Substitutions in a nanobody against a FlgD/Vpr Ig-like domain

The target is a FlgD/Vpr Ig-like domain-containing protein from the FCB group: MQIEEGLSITEKSGTRIGEFVLHQNYPNPFNPETVIEYQLPRAADVEISIFNLQGQKMTTLVQEYRSAGSHKIIWDGTDKYSQQVASGVYLYQLKIGKFMQVKKMMLLR

The starting nanobody, numbered sequentially along its chain: QVQLVESGGALVQPGGSLRLSCAASGFTSGYYLSRWYRQAPGKEREWVAGMTYDGEYTSYEDSVKGRFTISRDDARNTVYLQMNSLKPEDTAVYYCNVLGDEDYWGQGTQVTVSS

Structure prediction before any mutation:
């Protein structure tokens, strides 16, 4: 079982150990719920927000201190007033200090 | 530092076409949306069109759907607004905008639709 050691060495040298990671949501498209996963290499104050294509913030899903590791949060397709948002493309943003990453998702009702 | 410079505004007759350009420079980090806004005399500035950072999705205010097209040229770092079938109510100063770590604005370019 020697394949894994050579592969492990290559993967470790090429991996993004110690990086903040925002994953593509699943399911995508979704109706009305989707999972957003992210990874923290160290504890940090995390903000995760949803924007529409006009750039309006629909809601903030996470605004708190989180430990290192992998995290999940569910978005149920509602805004900050708990009203359903329309079908369409939305952006989700991971922000930690000056670090930020954005991905797109599609809500199909 | 980020700079956005619009160009292409002109006087045009109803039914005419114009293409606005927004040349961008100074970006050191990514951005989420490229947008066009417009402001008619005596009115609030209003959103007209948007496009995701990779150009994959576009969106339009209802009154311009089918007539206006937002697009980009990555090689020139430029965003365009193609405006067809122009109407007098399209008369406004048009602003390029980019939403990223901050909200960045150009200086505006005047579009006048009049016979």
């Amino acid at each position: 079982m020697q394949i894994e050691e050579g592969l492990s060495i290559t993967e470790k040298s090429g991996t993004r150990i110690g990086e903040f990671v925002l994953h593509q949501n699943y399911p995508n498209p979704f109706n009305p719920e989707t999972v957003i996963e992210y990874q923290l290499p160290r504890a940090a104050d995390v903000e995760i927000s949803i924007f529409n294509l006009q750039g309006q913030k629909m809601t903030t899903l996470v605004q708190e201190y989180r430990s290192a590791g992998s995290h999940k949060i569910i978005w149920d397709g509602t805004d900050k007033y708990s009203q359903q948002v329309a079908s369409g493309v939305y952006l989700y943003q991971l922000k930690i200090g000056k670090f930020m990453q954005v991905k797109k998702m599609m809500l199909l009702r | 530092q980020v700079q956005l410079v619009e160009s292409g505004g002109a006087l045009v007759q109803p039914g005419g076409s114009l293409r606005l350009s927004c040349a961008a420079s100074g970006f050191t980090s990514g951005y989420y949306l490229s947008r066009w806004y417009r402001q008619a005399p005596g009115k609030e500035r209003e959103w007209v069109a948007g496009m995701t950072y990779d150009g994959e999705y576009t969106s339009y205010e209802d009154s311009v759907k089918g007539r206006f097209t937002i697009s980009r040229d990555d090689a020139r770092n430029t965003v365009y607004l193609q405006m067809n079938s122009l109407k007098p109510e399209d008369t406004a100063v048009y602003y390029c905008n980019v939403l990223g770590d901050e909200d960045y604005w150009g200086q505006g370019t005047q579009v006048t639709v009049s016979s």

Every structure and outcome here comes from computation, and no affinity has been measured.

1. The first mutant has serine in place of Thr52 and arginine in place of Tyr53, CDR2 residues that both rest against the target's Lys104. Predicted affinity is severely compromised relative to the starting design. No reliable binding pose emerges. Trading an aromatic ring for a positive charge beside a lysine is a plausible cause, though serine also removes a methyl group.

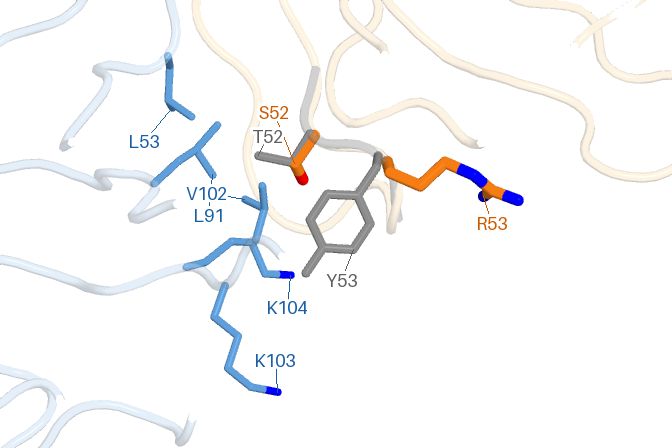
Ser52 and Arg53 laid onto the earlier pose near target Val102, Lys103 and Lys104, with old side chains gray, new ones orange and target residues blue. The close-ups each come from a single predicted structure, whose polar contacts are dashed; the description keeps to bonds found in a majority of the models.

2. Next comes glycine in place of Tyr32, which lies against target Met100 and Val102 from CDR1, and isoleucine in place of Leu99, which grazes target Gly55 from CDR3. When you put these in, predicted affinity rises, and this becomes the working design. Gly32 makes only faint contact, while Ile99 settles against target Phe51 and Gly55. The pose shifts, bringing binder Ser29 to target Lys98 and Met100 and loosening some contacts with target Leu53 and Met106. Removing the ring may let the nanobody reseat, but either substitution could be responsible.

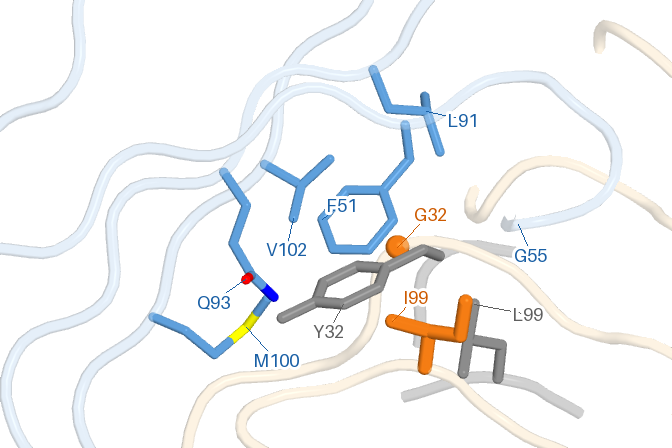
Gly32 and Ile99 with target Phe51, Gly55, Met100 and Val102.

3. This mutant has arginine in place of both Tyr57 and Ser59 in CDR2. Tyr57 covers target Leu53, Val89 and Lys104, and Ser59 hydrogen-bonds to the Leu53 backbone. The prediction is a much worse binder, with no convincing placement on the target. Long cations are probably a poor match for a greasy patch bordered by lysine.

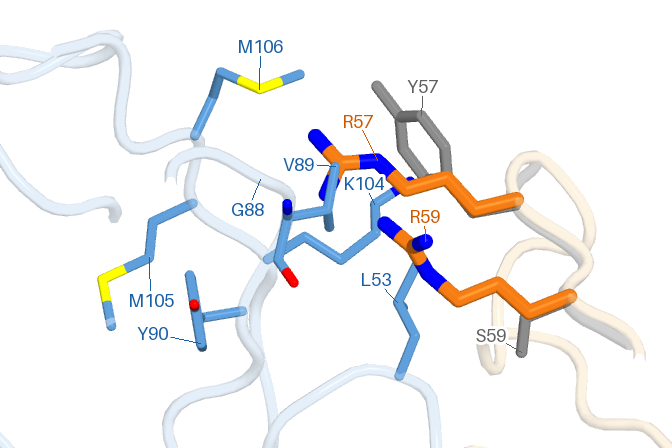
Arg57 and Arg59 laid onto the earlier pose near target Leu53, Val89, Lys104 and Met106.

4. Here we have tryptophan in place of Thr52 and aspartate in place of Glu56. The threonine touches target Lys104, and the glutamate forms a salt bridge with it. For this pair, the model expects binding to fall sharply and cannot settle on a pose. The indole may crowd the lysine, and the shorter acid may struggle to reach it.

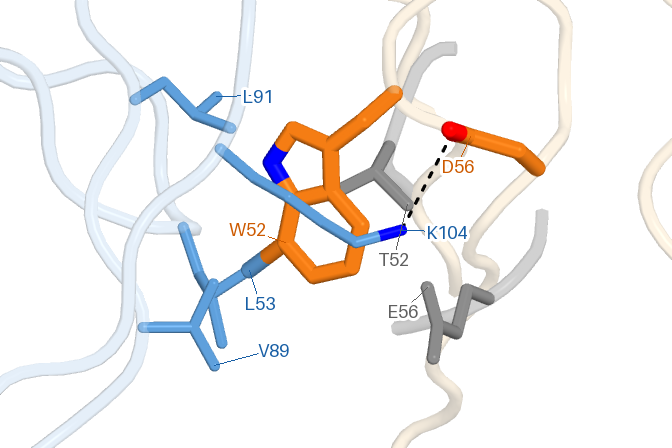
Trp52 and Asp56 with target Leu53, Val89, Leu91 and Lys104.

5. In CDR1, take glycine in place of Ser29 and phenylalanine in place of Tyr31. Ser29 hydrogen-bonds to the backbone of target Lys98 and contacts Phe99 and Met100, while Tyr31 just brushes that methionine. The pair renders the binder less potent in the prediction. Gly29 has no lasting contact, and Phe31 stays peripheral. Binder Tyr53 picks up target Lys103, but binder Arg35 leaves target Gly55. Either missing hydroxyl could matter, and this mutant cannot separate them.

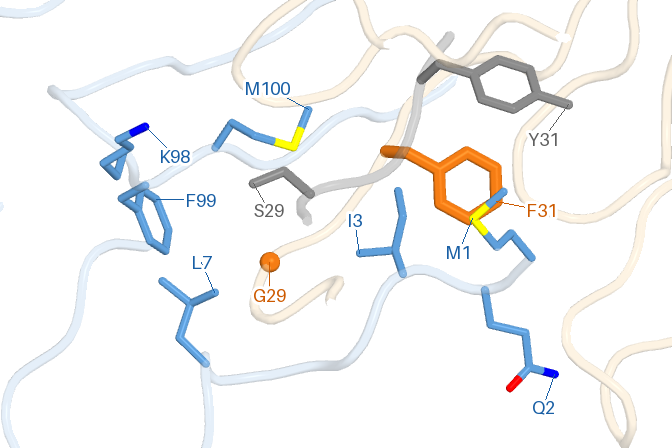
Gly29 and Phe31 with target Lys98, Phe99 and Met100.

6. Now asparagine goes in place of both Tyr31, at the fringe of target Met100, and Asp54, a salt-bridge partner of target Lys104. The predicted outcome is a large loss of binding, with no trustworthy complex. Asparagine keeps the shape of aspartate without its charge, so the lost ion pair is a natural suspect, although the ring at 31 disappears too.

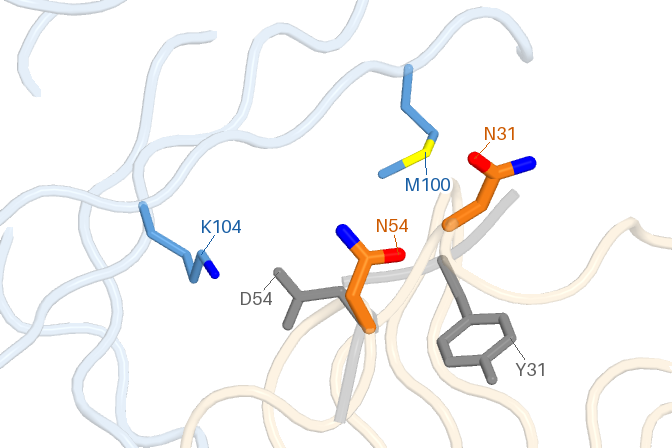
Asn31 and Asn54 laid onto the earlier pose near target Met100 and Lys104.

7. Glycine in place of Ser29 returns, now with methionine in place of Ile99. The serine contacts target Lys98 through Met100, and the isoleucine sits on target Phe51 and Gly55. Predicted affinity is improved, and this mutant takes over as the working design. Gly29 again lets go, and Met99 keeps the isoleucine's partners. Binder Arg35 leaves target Gly55, but in CDR2, Tyr53 gains target Lys103, and Asp54 and Glu56 close in on target Lys104. Flexible methionine may fit better than branched isoleucine. Comparison with mutant 5 points to Met99 or the retained Tyr31, and shows that Ser29 is dispensable in this context.

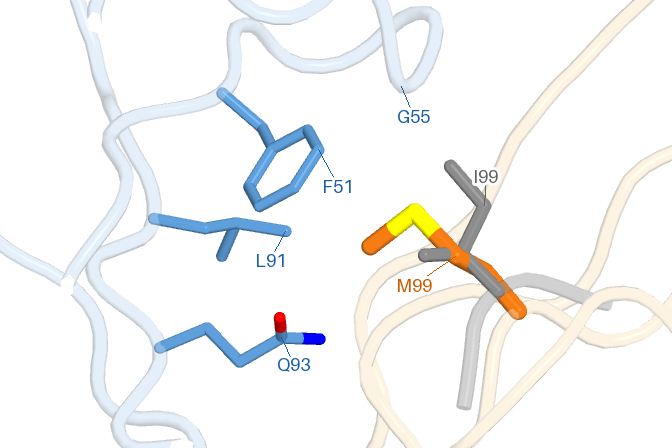
Met99 with target Phe51, Gly55, Leu91 and Gln93.

8. The substitutions are glycine in place of Tyr53 and aspartate in place of Gly100. Tyr53 lies along target Val102, Lys103 and Lys104 and hydrogen-bonds to the Lys104 backbone, while Gly100 in CDR3 skims target Gln93 and Met100. When you make both changes, predicted affinity drops steeply. The model finds no dependable pose. Stripping away such a well-connected ring is probably costly, and the acid may also disturb CDR3.

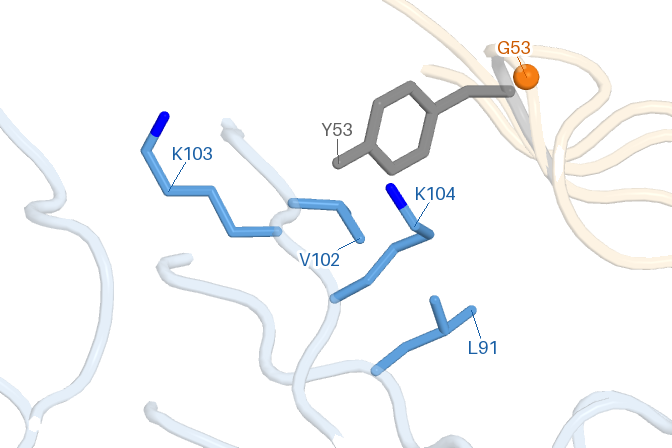
Gly53 laid onto the earlier pose near target Val102, Lys103 and Lys104.

9. Consider phenylalanine in place of Leu33, which meets target Leu91 from CDR1, and serine in place of Gly100, lightly touching target Gln93 and Met100. By the model's estimate, this is a far worse binder. Yet Phe33 keeps Leu91 and adds target Leu53, Gln54 and Gly55, and Ser100 gains a backbone hydrogen bond to Gln93. These contacts don't explain the loss, though crowding or a strained loop might.

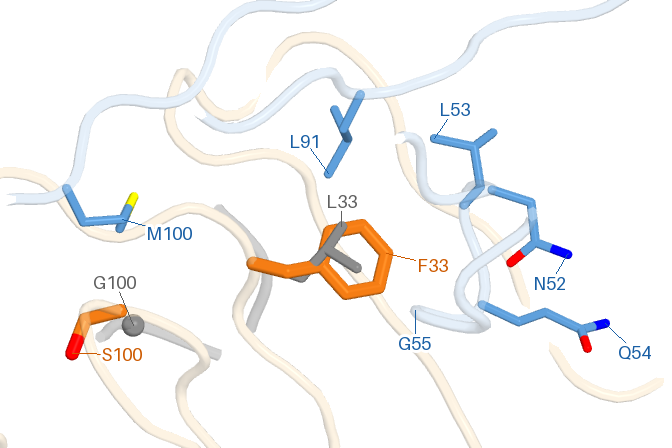
Phe33 and Ser100 with target Leu53, Gln54, Gly55, Leu91 and Met100.

10. This one has arginine in place of Tyr53, which spans target Val102 to Lys104, and leucine in place of Met99, which rests on target Phe51 and Gly55. The model expects binding to fall. Leu99 keeps both partners, whereas Arg53 holds no steady contact and binder Asp54 loses its close fit against Lys104. That suggests position 53 is the larger problem, without clearing the leucine.

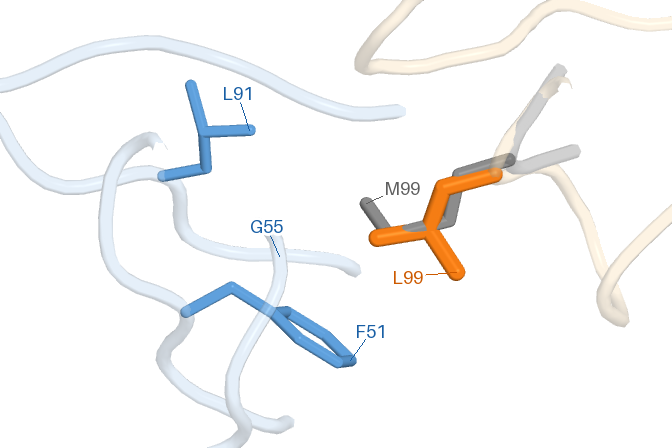
Leu99 with target Phe51, Gly55 and Leu91.

11. In CDR3, try lysine in place of Gly100 and arginine in place of Asp101. The glycine grazes target Gln93 and Met100, and the aspartate has a backbone hydrogen bond to target Lys95. Together they make the binder much less potent, as modelled. Lys100 remains marginal. Arg101 gives up Lys95, hydrogen-bonds to the backbone of target Gly97 and touches Lys98 and Met100. Added positive charge near these target lysines may outweigh the new contacts.

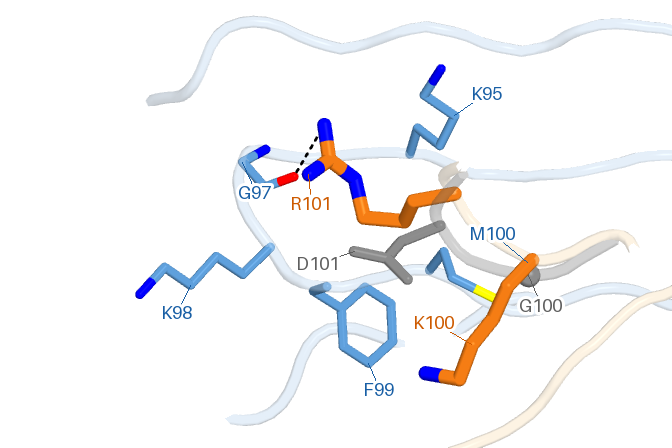
Lys100 and Arg101 with target Lys95, Gly97, Lys98 and Met100.

12. Phenylalanine goes in place of Tyr31, which brushes target Met100 and Val102, and in place of Gly50, a CDR2 residue with no consistent target contact. The computed outcome is a major loss of binding. Phe31 stays at the edge, while Phe50 presses on target Leu53, Gln54, Gly55 and Leu91, and the pose moves. Binder Arg35 switches its hydrogen bond from the Gln54 backbone to Gly55, binder Leu33 trades Leu91 for target Phe51, and binder Thr52 loses target Lys104. The ring at 50 may act as a wedge, although Phe31 was also in mutant 5.

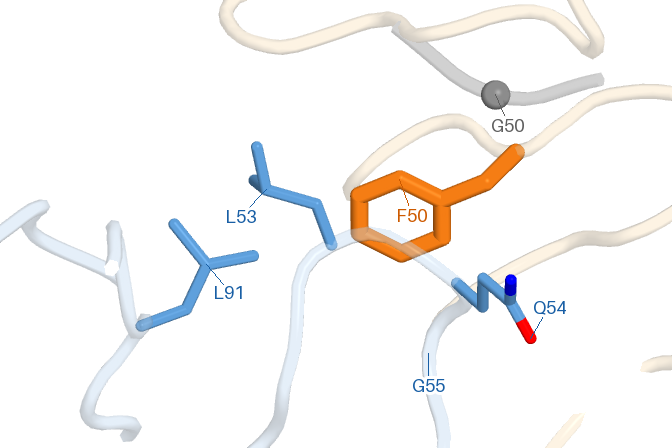
Phe50 with target Leu53, Gln54, Gly55 and Leu91.

13. Next is aspartate in place of Tyr53 and methionine in place of Tyr57. The first ring follows target Val102 to Lys104, and the second covers target Leu53, Val89, Lys104 and Met106. Predicted affinity is compromised. Asp53 finds no stable partner, Met57 retains only Leu53 and Val89, and binder Asp54 fits less closely against Lys104. With arginine, glycine and aspartate all faring poorly at 53, that position seems to need the ring more than any charge.

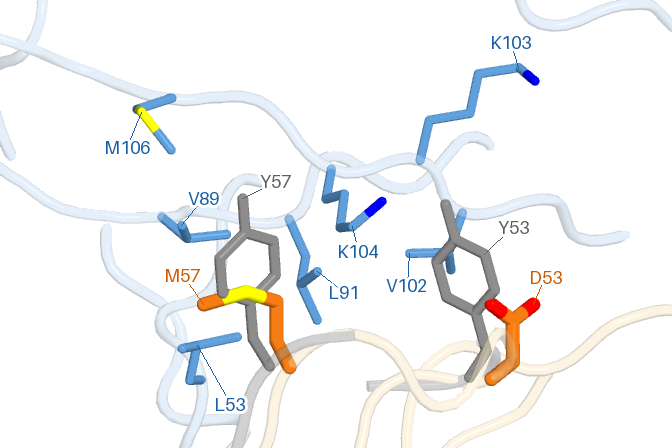
Asp53 and Met57 with target Leu53, Val89, Val102, Lys104 and Met106.

14. This mutant has aspartate in place of Thr52, beside target Lys104, and asparagine in place of Asp101, with its backbone hydrogen bond to target Lys95. When you put these in, predicted affinity roughly holds, and the working design stays as it is. Asp52 forms a salt bridge with Lys104, and Asn101 keeps the hydrogen bond while adding target Lys98 and Met100. Binder Leu33 gains target Leu53, but binder Asp54 and Tyr57 lose packing against target Lys104 and Met106, respectively. A lysine already paired with acids may have little to gain from another.

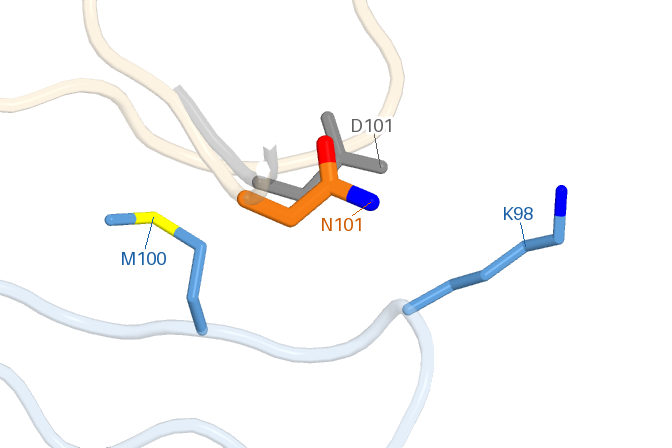
Asn101 with target Lys98 and Met100.

15. Tryptophan in place of Thr52 is paired here with arginine in place of Met99. The old residues contact target Lys104 and the target's Phe51 and Gly55, respectively. The model rates this a much worse binder and gives no credible pose. Trp52 is shared with mutant 4, which suggests limited room there, but a charge against Phe51 could be damaging too.

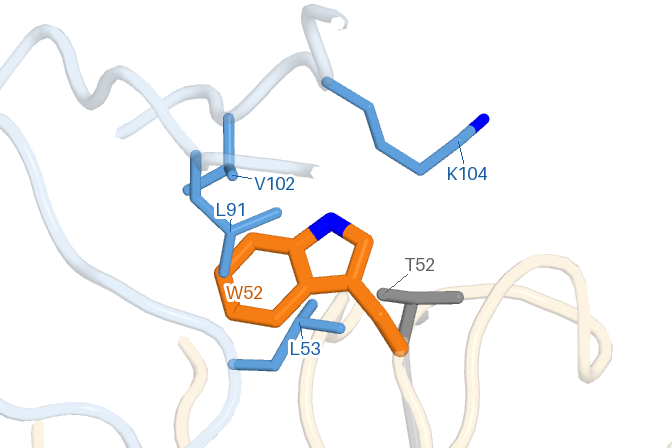
Trp52 laid onto the earlier pose near target Leu53, Leu91, Val102 and Lys104.

16. Take leucine in place of Gly30, which skims target Met100 from CDR1, and glutamate in place of Asp54, which both leans on and ion-pairs with target Lys104. Here the model expects binding to fall a long way. Leu30 reaches target Gln101 and Glu54 keeps the salt bridge, but binder Tyr53 loses its packing along target Val102 to Lys104. Either larger side chain could be displacing that ring.

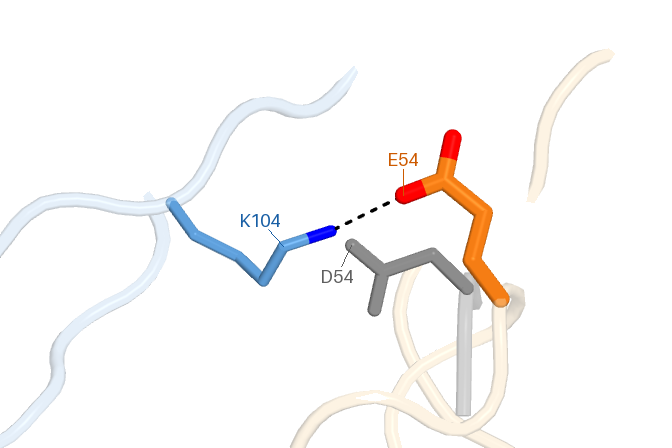
Glu54 with target Lys104.

The best design overall is mutant 7, which is predicted to bind far better than the start. It has glycine in place of Ser29 and Tyr32, and methionine in place of Leu99: QVQLVESGGALVQPGGSLRLSCAASGFTGGYGLSRWYRQAPGKEREWVAGMTYDGEYTSYEDSVKGRFTISRDDARNTVYLQMNSLKPEDTAVYYCNVMGDEDYWGQGTQVTVSS

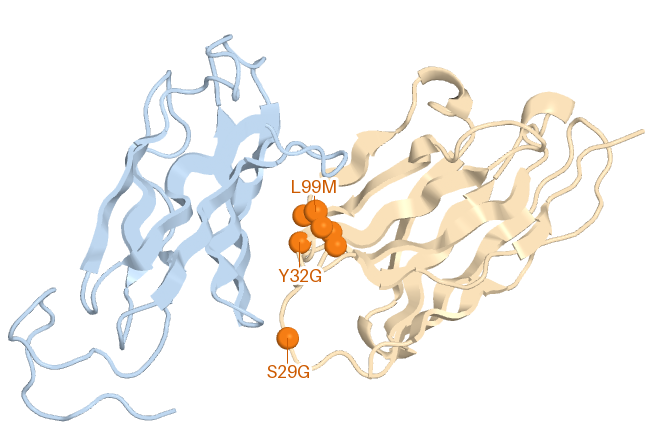
The final complex, with the target pale blue, the binder pale orange and the changed side chains as orange spheres.

Because substitutions came in pairs, preferences at single positions remain inferences. The predictions favor a CDR2 built around target Lys104, with a small residue at binder position 52, acids at 54 and 56, and tyrosines at 53 and 57. Those rings cover the target's Val102 to Lys104 strand and its Leu53, Val89 and Met106 patch. They also favor a nonpolar side chain at binder position 99 against target Phe51 and Gly55, with methionine in the best combination. Binder Leu33 on target Leu91, Arg35 and framework Trp47 at target Gln54, Ser59 on target Leu53, and the backbone hydrogen bond from position 101 to target Lys95 complete the interface.

The predictions argue against new positive charges near the target's lysines, replacing the CDR2 tyrosines, and adding bulk at binder positions 30, 33, 50 or 100, or a large ring at 52. On this surface, they favor preserving the fit around Lys104 over collecting extra contacts.